# A minibinder against RodA

The target is rod shape-determining protein RodA from Gammaproteobacteria, possibly a single domain of it.

Target sequence: MAMGLTLMGWTALSGLSSNAVAGEMSPSMAGAKVYISNLKDGQSVAPTFKIKFAIEGMKVAPAGTKEKHTGHHHLLIDLAQSPALGQPLPSNANVKHFGKGQTETELTLSPGKHTLQLLLGNYAHVPHSPAVMSQKITITVK

Starting binder sequence: SLEGLTVEQIGDIPDDLIYAKFRKEMMAFIERSRKREAEAAKGGPEALERVKAENRAEEDRLVKEYARMMEELLRLEAEAKAA

Modelled complex:
Amino acid sequence: MAMGLTLMGWTALSGLSSNAVAGEMSPSMAGAKVYISNLKDGQSVAPTFKIKFAIEGMKVAPAGTKEKHTGHHHLLIDLAQSPALGQPLPSNANVKHFGKGQTETELTLSPGKHTLQLLLGNYAHVPHSPAVMSQKITITVK
Amino acid sequence: SLEGLTVEQIGDIPDDLIYAKFRKEMMAFIERSRKREAEAAKGGPEALERVKAENRAEEDRLVKEYARMMEELLRLEAEAKAA
Repeated sequence: MAMGLTLMGWTALSGLSSNAVAGEMSPSMAGAKVYISNLKDGQSVAPTFKIKFAIEGMKVAPAGTKEKHTGHHHLLIDLAQSPALGQPLPSNANVKHFGKGQTETELTLSPGKHTLQLLLGNYAHVPHSPAVMSQKITITVK
Repeated sequence: SLEGLTVEQIGDIPDDLIYAKFRKEMMAFIERSRKREAEAAKGGPEALERVKAENRAEEDRLVKEYARMMEELLRLEAEAKAA
């Protein structure tokens, strides 16, 4: 008489609930930074110029990618007040989104002074918590 | 100039439209989700966890559909540029 007992291996309980609740801001990594890497505060530029985005401590992923510590760039142009948090950023003349994971673009602005600032957004275009936002710089378009 | 669009510019325009649609739906979902959780909390922790799970599932569906539309947009752009 064989007493063959096939024991199931471990019960995997790795289907643990995410702490993220729908509509909550995604956490950012301590020390995460974004910044405009090819322009300095006070710089003069031609009306059409290249702008490059740098990221540290987080990774760029396309919009719709639900992966931890990822996001995509948003460029704030001439925006006097910080955008509302806890909701998707708008898409308009003052907020350009780079949902394909772009890290640079060519920008055309009217002559005069303009402010530029980066803000990282999660898979749903919602800013992270704490916000991963660059210094605001002012450029002069000739 | 924005006069006459090129094949290369088509990708940016559809992306903005897909984004605007998703933002509207997501903002409505966020408001609805917060209200459902606040009400469910009155029924105790088990009721709240059930509603949170339902909200997470709904968000996953919205985000998955958005990701699918973005993937389809990128595929169509690649096909247009190859032609």

Every structure and outcome here is a computational prediction, with no laboratory measurement behind it.

## Contacts along both helices

Round 1 evaluates p.Asp12Ser + p.Asp60Pro in the binder, which greatly hurts predicted binding. Asp12 originally grazes target Lys100, and Asp60 forms a salt bridge with target Lys66. The variant has no reliable bound structure. Both charges are gone and proline may disrupt the second helix, but these effects cannot be separated.

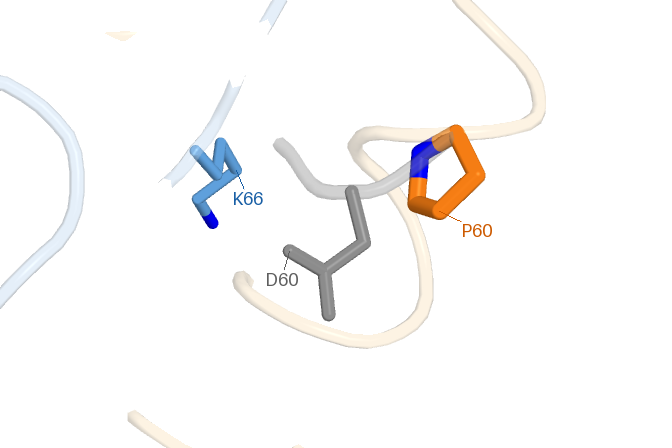
p.Asp60Pro near target Lys66, overlaid on the earlier pose, with the old side chain gray, the new one orange and target residues blue. Each close-up shows one of several predicted models, with close polar atoms joined by dashes; some don't hold up in repeat predictions, and the text doesn't count them.

Round 2 examines p.Ile30Met + p.Leu76Ala, and the predicted result is parity with the starting design, which is kept. Ile30 packs against target Gln87, whereas the longer, flexible methionine only brushes target Gly86, Gln87 and Pro88. Position 76 makes no lasting contact in either form.

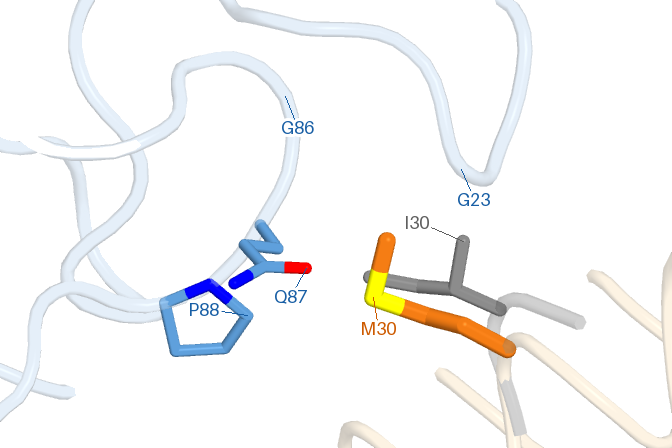
p.Ile30Met beside target Gly23, Gly86, Gln87 and Pro88.

Once p.Lys52Glu + p.Glu59Tyr is made in round 3, the modelled interaction is severely undermined. Lys52 starts in faint contact with target Val21, and Glu59 hydrogen-bonds to target Tyr123. With no dependable placement of the variant, neither the charge reversal nor the added ring can be singled out.

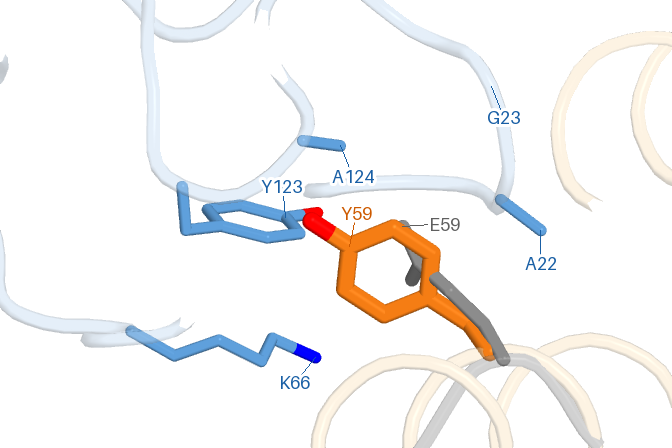
p.Glu59Tyr overlaid on the earlier pose, near target Ala22, Lys66 and Tyr123.

Introducing p.Met26Ile + p.Glu59Tyr in round 4 sharply decreases predicted affinity. Met26 normally rests on target Pro88, which a shorter, branched isoleucine might reach less easily. Tyr59 is common to this loss and the previous one, but neither variant isolates it or yields a trustworthy complex.

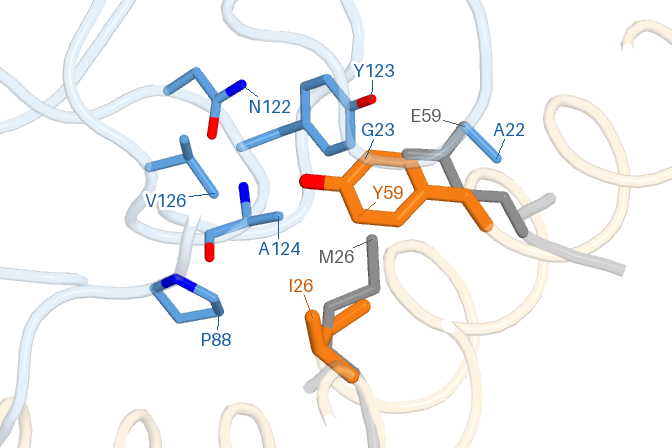
p.Met26Ile + p.Glu59Tyr overlaid on the earlier pose, near target Pro88, Tyr123 and Ala124.

Round 5 tests p.Arg23Phe + p.Leu62Ile, which hurts predicted binding. Arg23 lies along target Pro88, Leu89 and Pro90 and hydrogen-bonds to the backbone of the first two. Phenylalanine still packs against the prolines but cannot make those bonds, a likely cause of the loss. Position 62 stays clear of the target, while binder Tyr19, Val63 and Tyr66 each lose a contact.

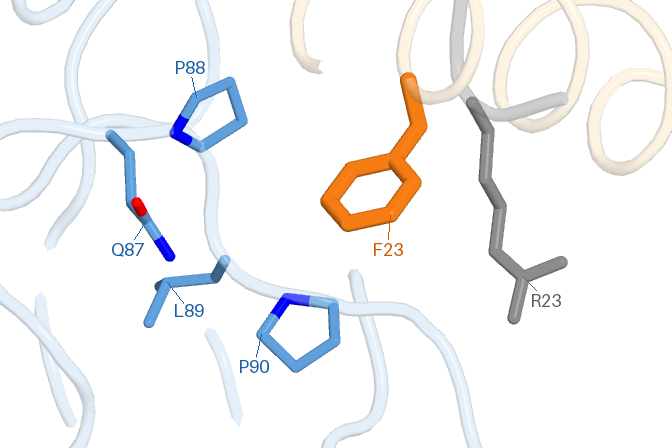
p.Arg23Phe against the target loop from Gln87 to Pro90.

## The second helix and target Tyr123

For p.Val63Phe + p.Tyr66Leu in round 6, the prediction is a large loss relative to the starting design. Val63 fits against target Lys66 and Tyr123. Binder Tyr66 covers target Ala63, Gly64 and His125, hydrogen-bonding to the histidine. No convincing complex emerges, perhaps because phenylalanine crowds its site or because leucine cannot form that bond.

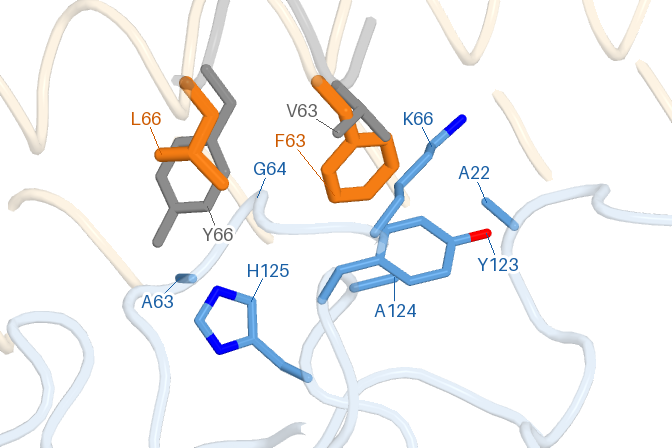
p.Val63Phe + p.Tyr66Leu near target Gly64, Lys66, Tyr123 and His125.

With p.Glu59Arg + p.Tyr66Trp in round 7, the computed interaction is greatly weakened. Both replaced residues make hydrogen bonds, to target Tyr123 and His125 respectively. Arginine brings positive charge near target Lys66, and tryptophan needs more room. Either could interfere, but the variant's position is too uncertain to tell.

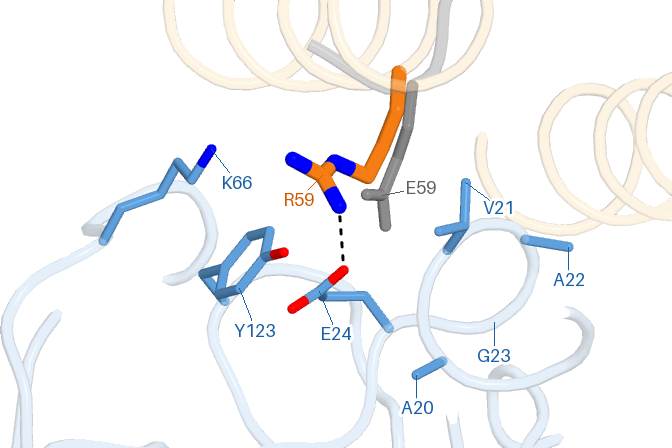
p.Glu59Arg near target Glu24, Lys66 and Tyr123.

Introducing p.Glu59Lys + p.Val63Leu in round 8 lowers predicted affinity. Lys59 trades the hydrogen bond to target Tyr123 for a salt bridge with target Glu24, and Leu63 touches Tyr123 but misses target Lys66. Binder Met70 gains a contact, but Phe29 loses one and Asp60 loses its salt bridge. The new charge pair apparently cannot offset these losses.

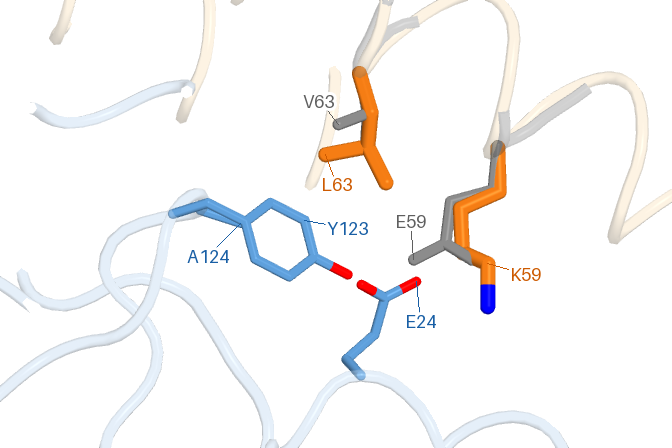
p.Glu59Lys + p.Val63Leu near target Glu24, Tyr123 and Ala124, with the old binder overlaid on the new pose.

Round 9 evaluates p.Arg56Ser + p.Val63His, which impairs predicted binding and leaves the bound arrangement unresolved. Arg56 has no persistent contact in the starting design, while histidine puts a polar ring where valine packs. Three larger residues at position 63 have now accompanied losses, suggesting limited space, although none is tested alone.

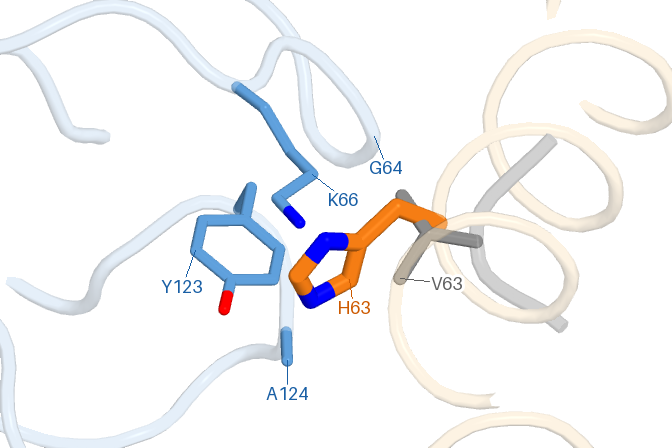
p.Val63His overlaid on the earlier pose, near target Gly64, Lys66 and Tyr123.

## The first helix and the target loop around Pro88

Round 10 examines p.Tyr19Thr + p.Glu77Gln, and the result is a steep predicted loss. Tyr19 packs against target Leu89, Pro90, Ser91, His97 and His125 and hydrogen-bonds to the Leu89 backbone. Glu77 pairs with target Lys100. Threonine is probably too short to span the tyrosine's site, and glutamine cannot form a salt bridge. No credible pose remains.

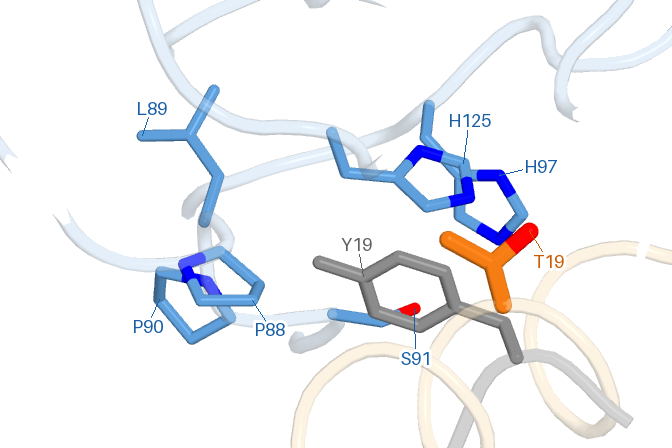
p.Tyr19Thr overlaid on the earlier pose, among target Leu89, Pro90, His97 and His125.

Once p.Met27Glu + p.Lys52Arg is made in round 11, the predicted interaction is weakened. Met27 originally packs on target Gln87, and Lys52 skims target Val21. Placing a charge at a packing position seems the more disruptive change, but there is no reliable structure to check this against.

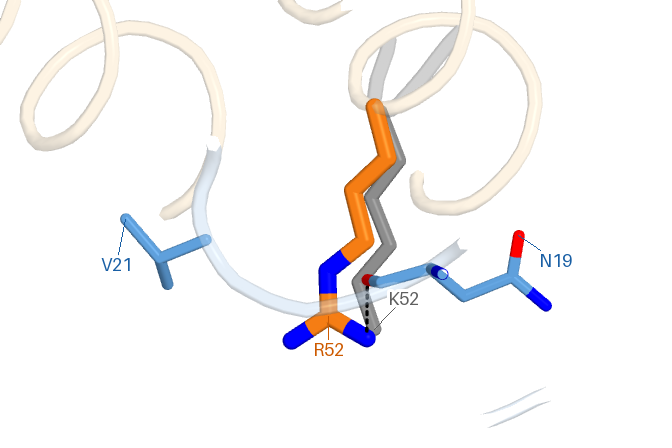
p.Lys52Arg near target Asn19 and Val21.

Introducing p.Tyr19Trp + p.Ile30Leu in round 12 decreases expected affinity. Tryptophan covers the same target residues as tyrosine but hydrogen-bonds to His125 instead of the Leu89 backbone. Leu30 meets target Gly23 instead of Gln87. Aromatic bulk may not be enough without the backbone bond, though the shift at position 30 could also matter.

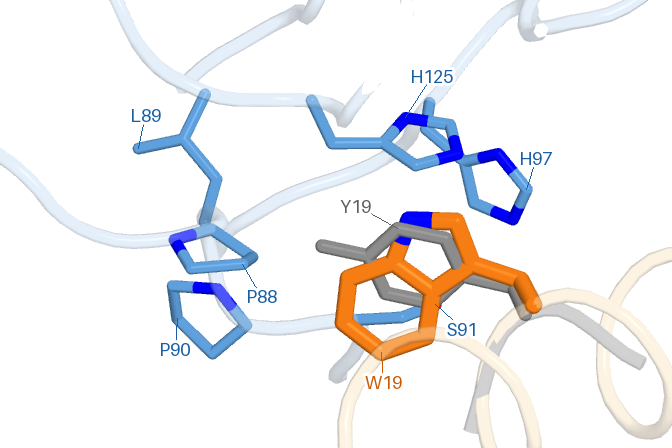
p.Tyr19Trp among target Leu89, Pro90, Ser91, His97 and His125.

Round 13 tests p.Pro14Leu + p.Ile30Met, which greatly helps predicted binding and becomes the best design so far. Met30 now packs against target Ala22, Gly23, Gln87 and Pro88. Binder Glu8 gains a backbone hydrogen bond to target Lys100, and Asp12 gains a salt bridge with Lys100 and a hydrogen bond to target Gln102. Tyr19 loses touch with target Pro90.

Position 14 makes no steady contact itself, but removing proline may let the first helix settle against the target. Because Met30 brings no gain in round 2, Leu14 or the combination probably matters. Both are carried forward.

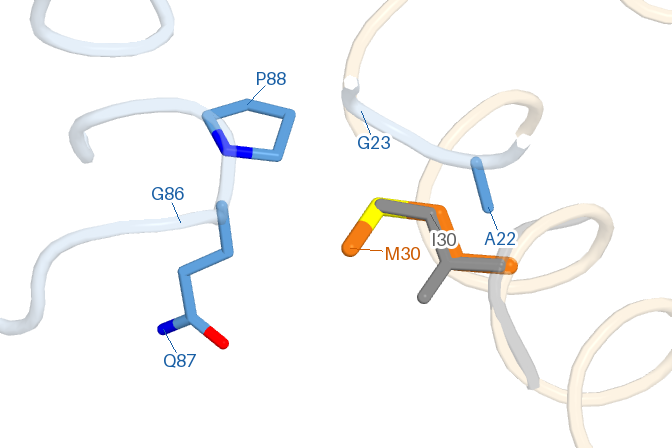
p.Ile30Met near target Ala22, Gly23, Gln87 and Pro88, with the old binder overlaid on the new pose.

## Around target His125, Tyr123 and Lys100

For p.Lys52Asn + p.Tyr66His in round 14, the prediction is parity with the best design so far, which stays in place. Asn52 gives up faint contacts with target Leu16 and Ser17. His66 loses the packing on target Ala63 and Gly64 but keeps both packing and a hydrogen bond with target His125, which may be the more important part of this position's role. New contacts from binder Asp16, Tyr19 and Met70 may also compensate.

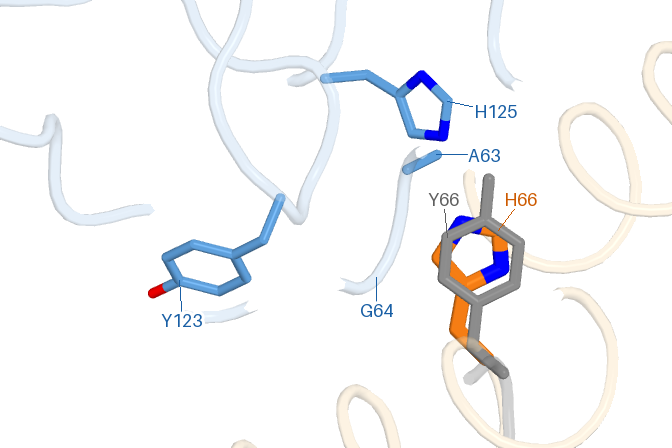
p.Tyr66His near target Ala63, Gly64, Tyr123 and His125.

Once p.Glu59Tyr + p.Leu62Ile is made in round 15, the modelled interaction is strengthened, and this becomes the best design so far. Tyr59 keeps the hydrogen bond to target Tyr123 and adds packing on target Val21, while Ile62 makes no stable contact. Binder Arg56 gains a salt bridge with target Glu24 and Met70 reaches target Ala63, although Met27 and Met30 leave target Pro88.

Both substitutions appear in earlier losing pairs, so their effects seem to depend on the surrounding sequence. Neither can take sole credit.

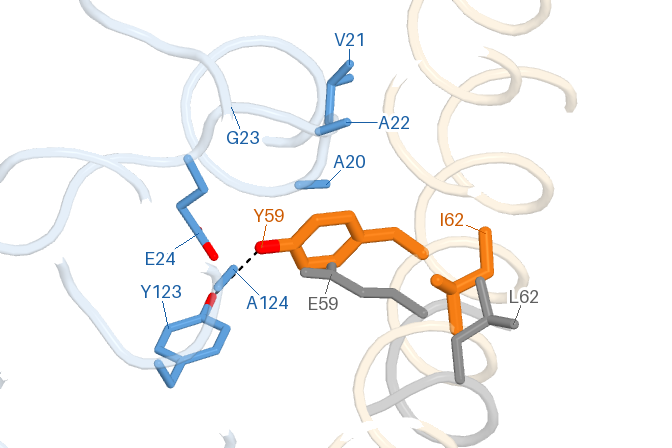
p.Glu59Tyr + p.Leu62Ile near target Val21, Glu24 and Tyr123.

Introducing p.Asp15Asn + p.Leu74Val in round 16 reduces predicted affinity. Asp15 hydrogen-bonds to target His97 and the Gly99 backbone and packs against Lys100, whereas neutral asparagine keeps only that packing. The shorter Val74 still touches target Pro62 but no longer reaches Lys100. Both changes plausibly loosen the hold on this region.

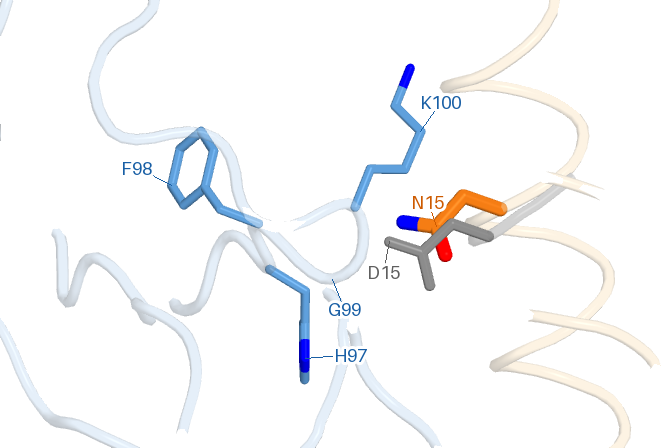
p.Asp15Asn beside target His97, Phe98, Gly99 and Lys100.

## Other positions on the first helix

Round 17 evaluates p.Glu25Arg + p.Gly43Gln, which neither helps nor hurts predicted binding and is not retained. Neither position engages the target before or after, which probably explains why even a charge reversal is tolerated.

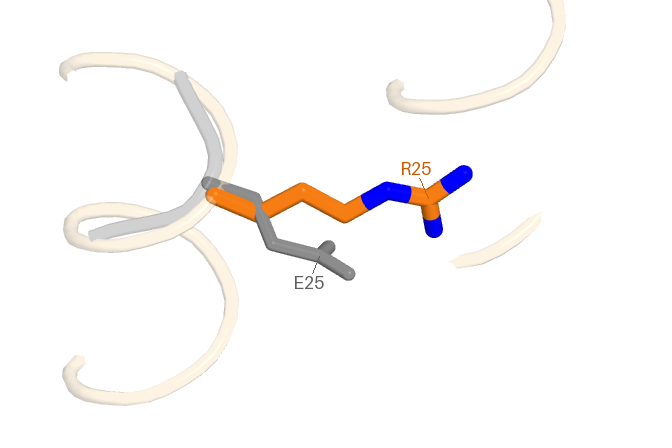
p.Glu25Arg, with no target residue close enough to draw.

Round 18 examines p.Lys21Pro + p.Gly43Gln, and the result is a large predicted loss. Neither original residue holds the target, yet the variant has no dependable pose. Since Gln43 is tolerated in round 17, proline is the likely cause. It cannot donate a backbone hydrogen bond and may distort the helix carrying Tyr19 and Arg23.

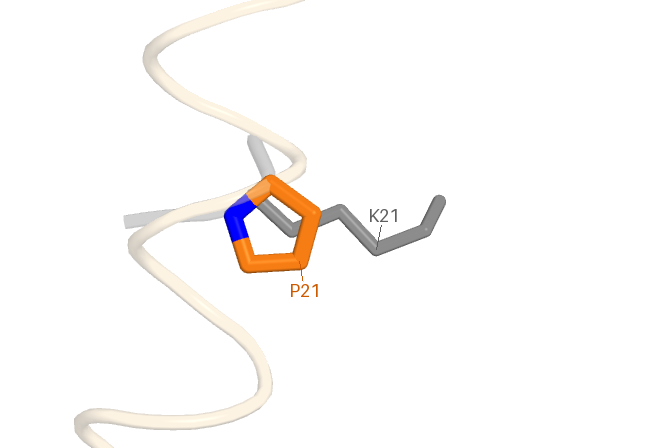
p.Lys21Pro overlaid on the earlier pose, with no target residue close enough to draw.

## The whole interface

The best design overall comes from round 15 and carries p.Pro14Leu + p.Ile30Met + p.Glu59Tyr + p.Leu62Ile. It is predicted to bind far better than the starting design, with a confidently modelled interface.

Final binder sequence: SLEGLTVEQIGDILDDLIYAKFRKEMMAFMERSRKREAEAAKGGPEALERVKAENRAEYDRIVKEYARMMEELLRLEAEAKAA

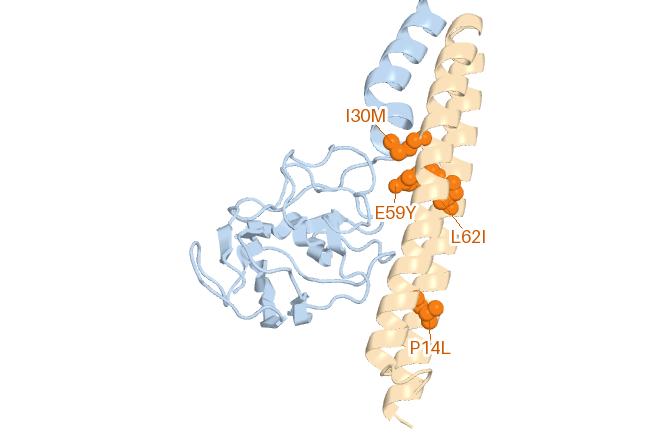
The final complex, with the target pale blue, the binder pale orange and side chains that differ from the start as orange spheres.

On the binder's first helix, the predictions favor Tyr19 and Arg23, which both pack against the target loop around Leu89 and hydrogen-bond to its backbone. Flexible, nonpolar methionines at 26, 27 and 30 cover target Pro88, Gln87 and Ala22. Acidic side chains at binder positions 12, 15 and 77 suit target Lys100 and its neighbors, with Leu74 long enough to pack against that lysine.

On the second helix, they favor a compact valine at 63 and a hydrogen-bonding ring at 66, either tyrosine or histidine, facing target His125. In the final background, binder Tyr59 bridges target Val21 and Tyr123, and Arg56 pairs with target Glu24.

With the caution that every substitution is tested in a pair, the predictions argue against proline within either helix, larger residues at 63, positive charge at 59, and replacements that give up the hydrogen bonds made by binder positions 15, 19, 23 and 66.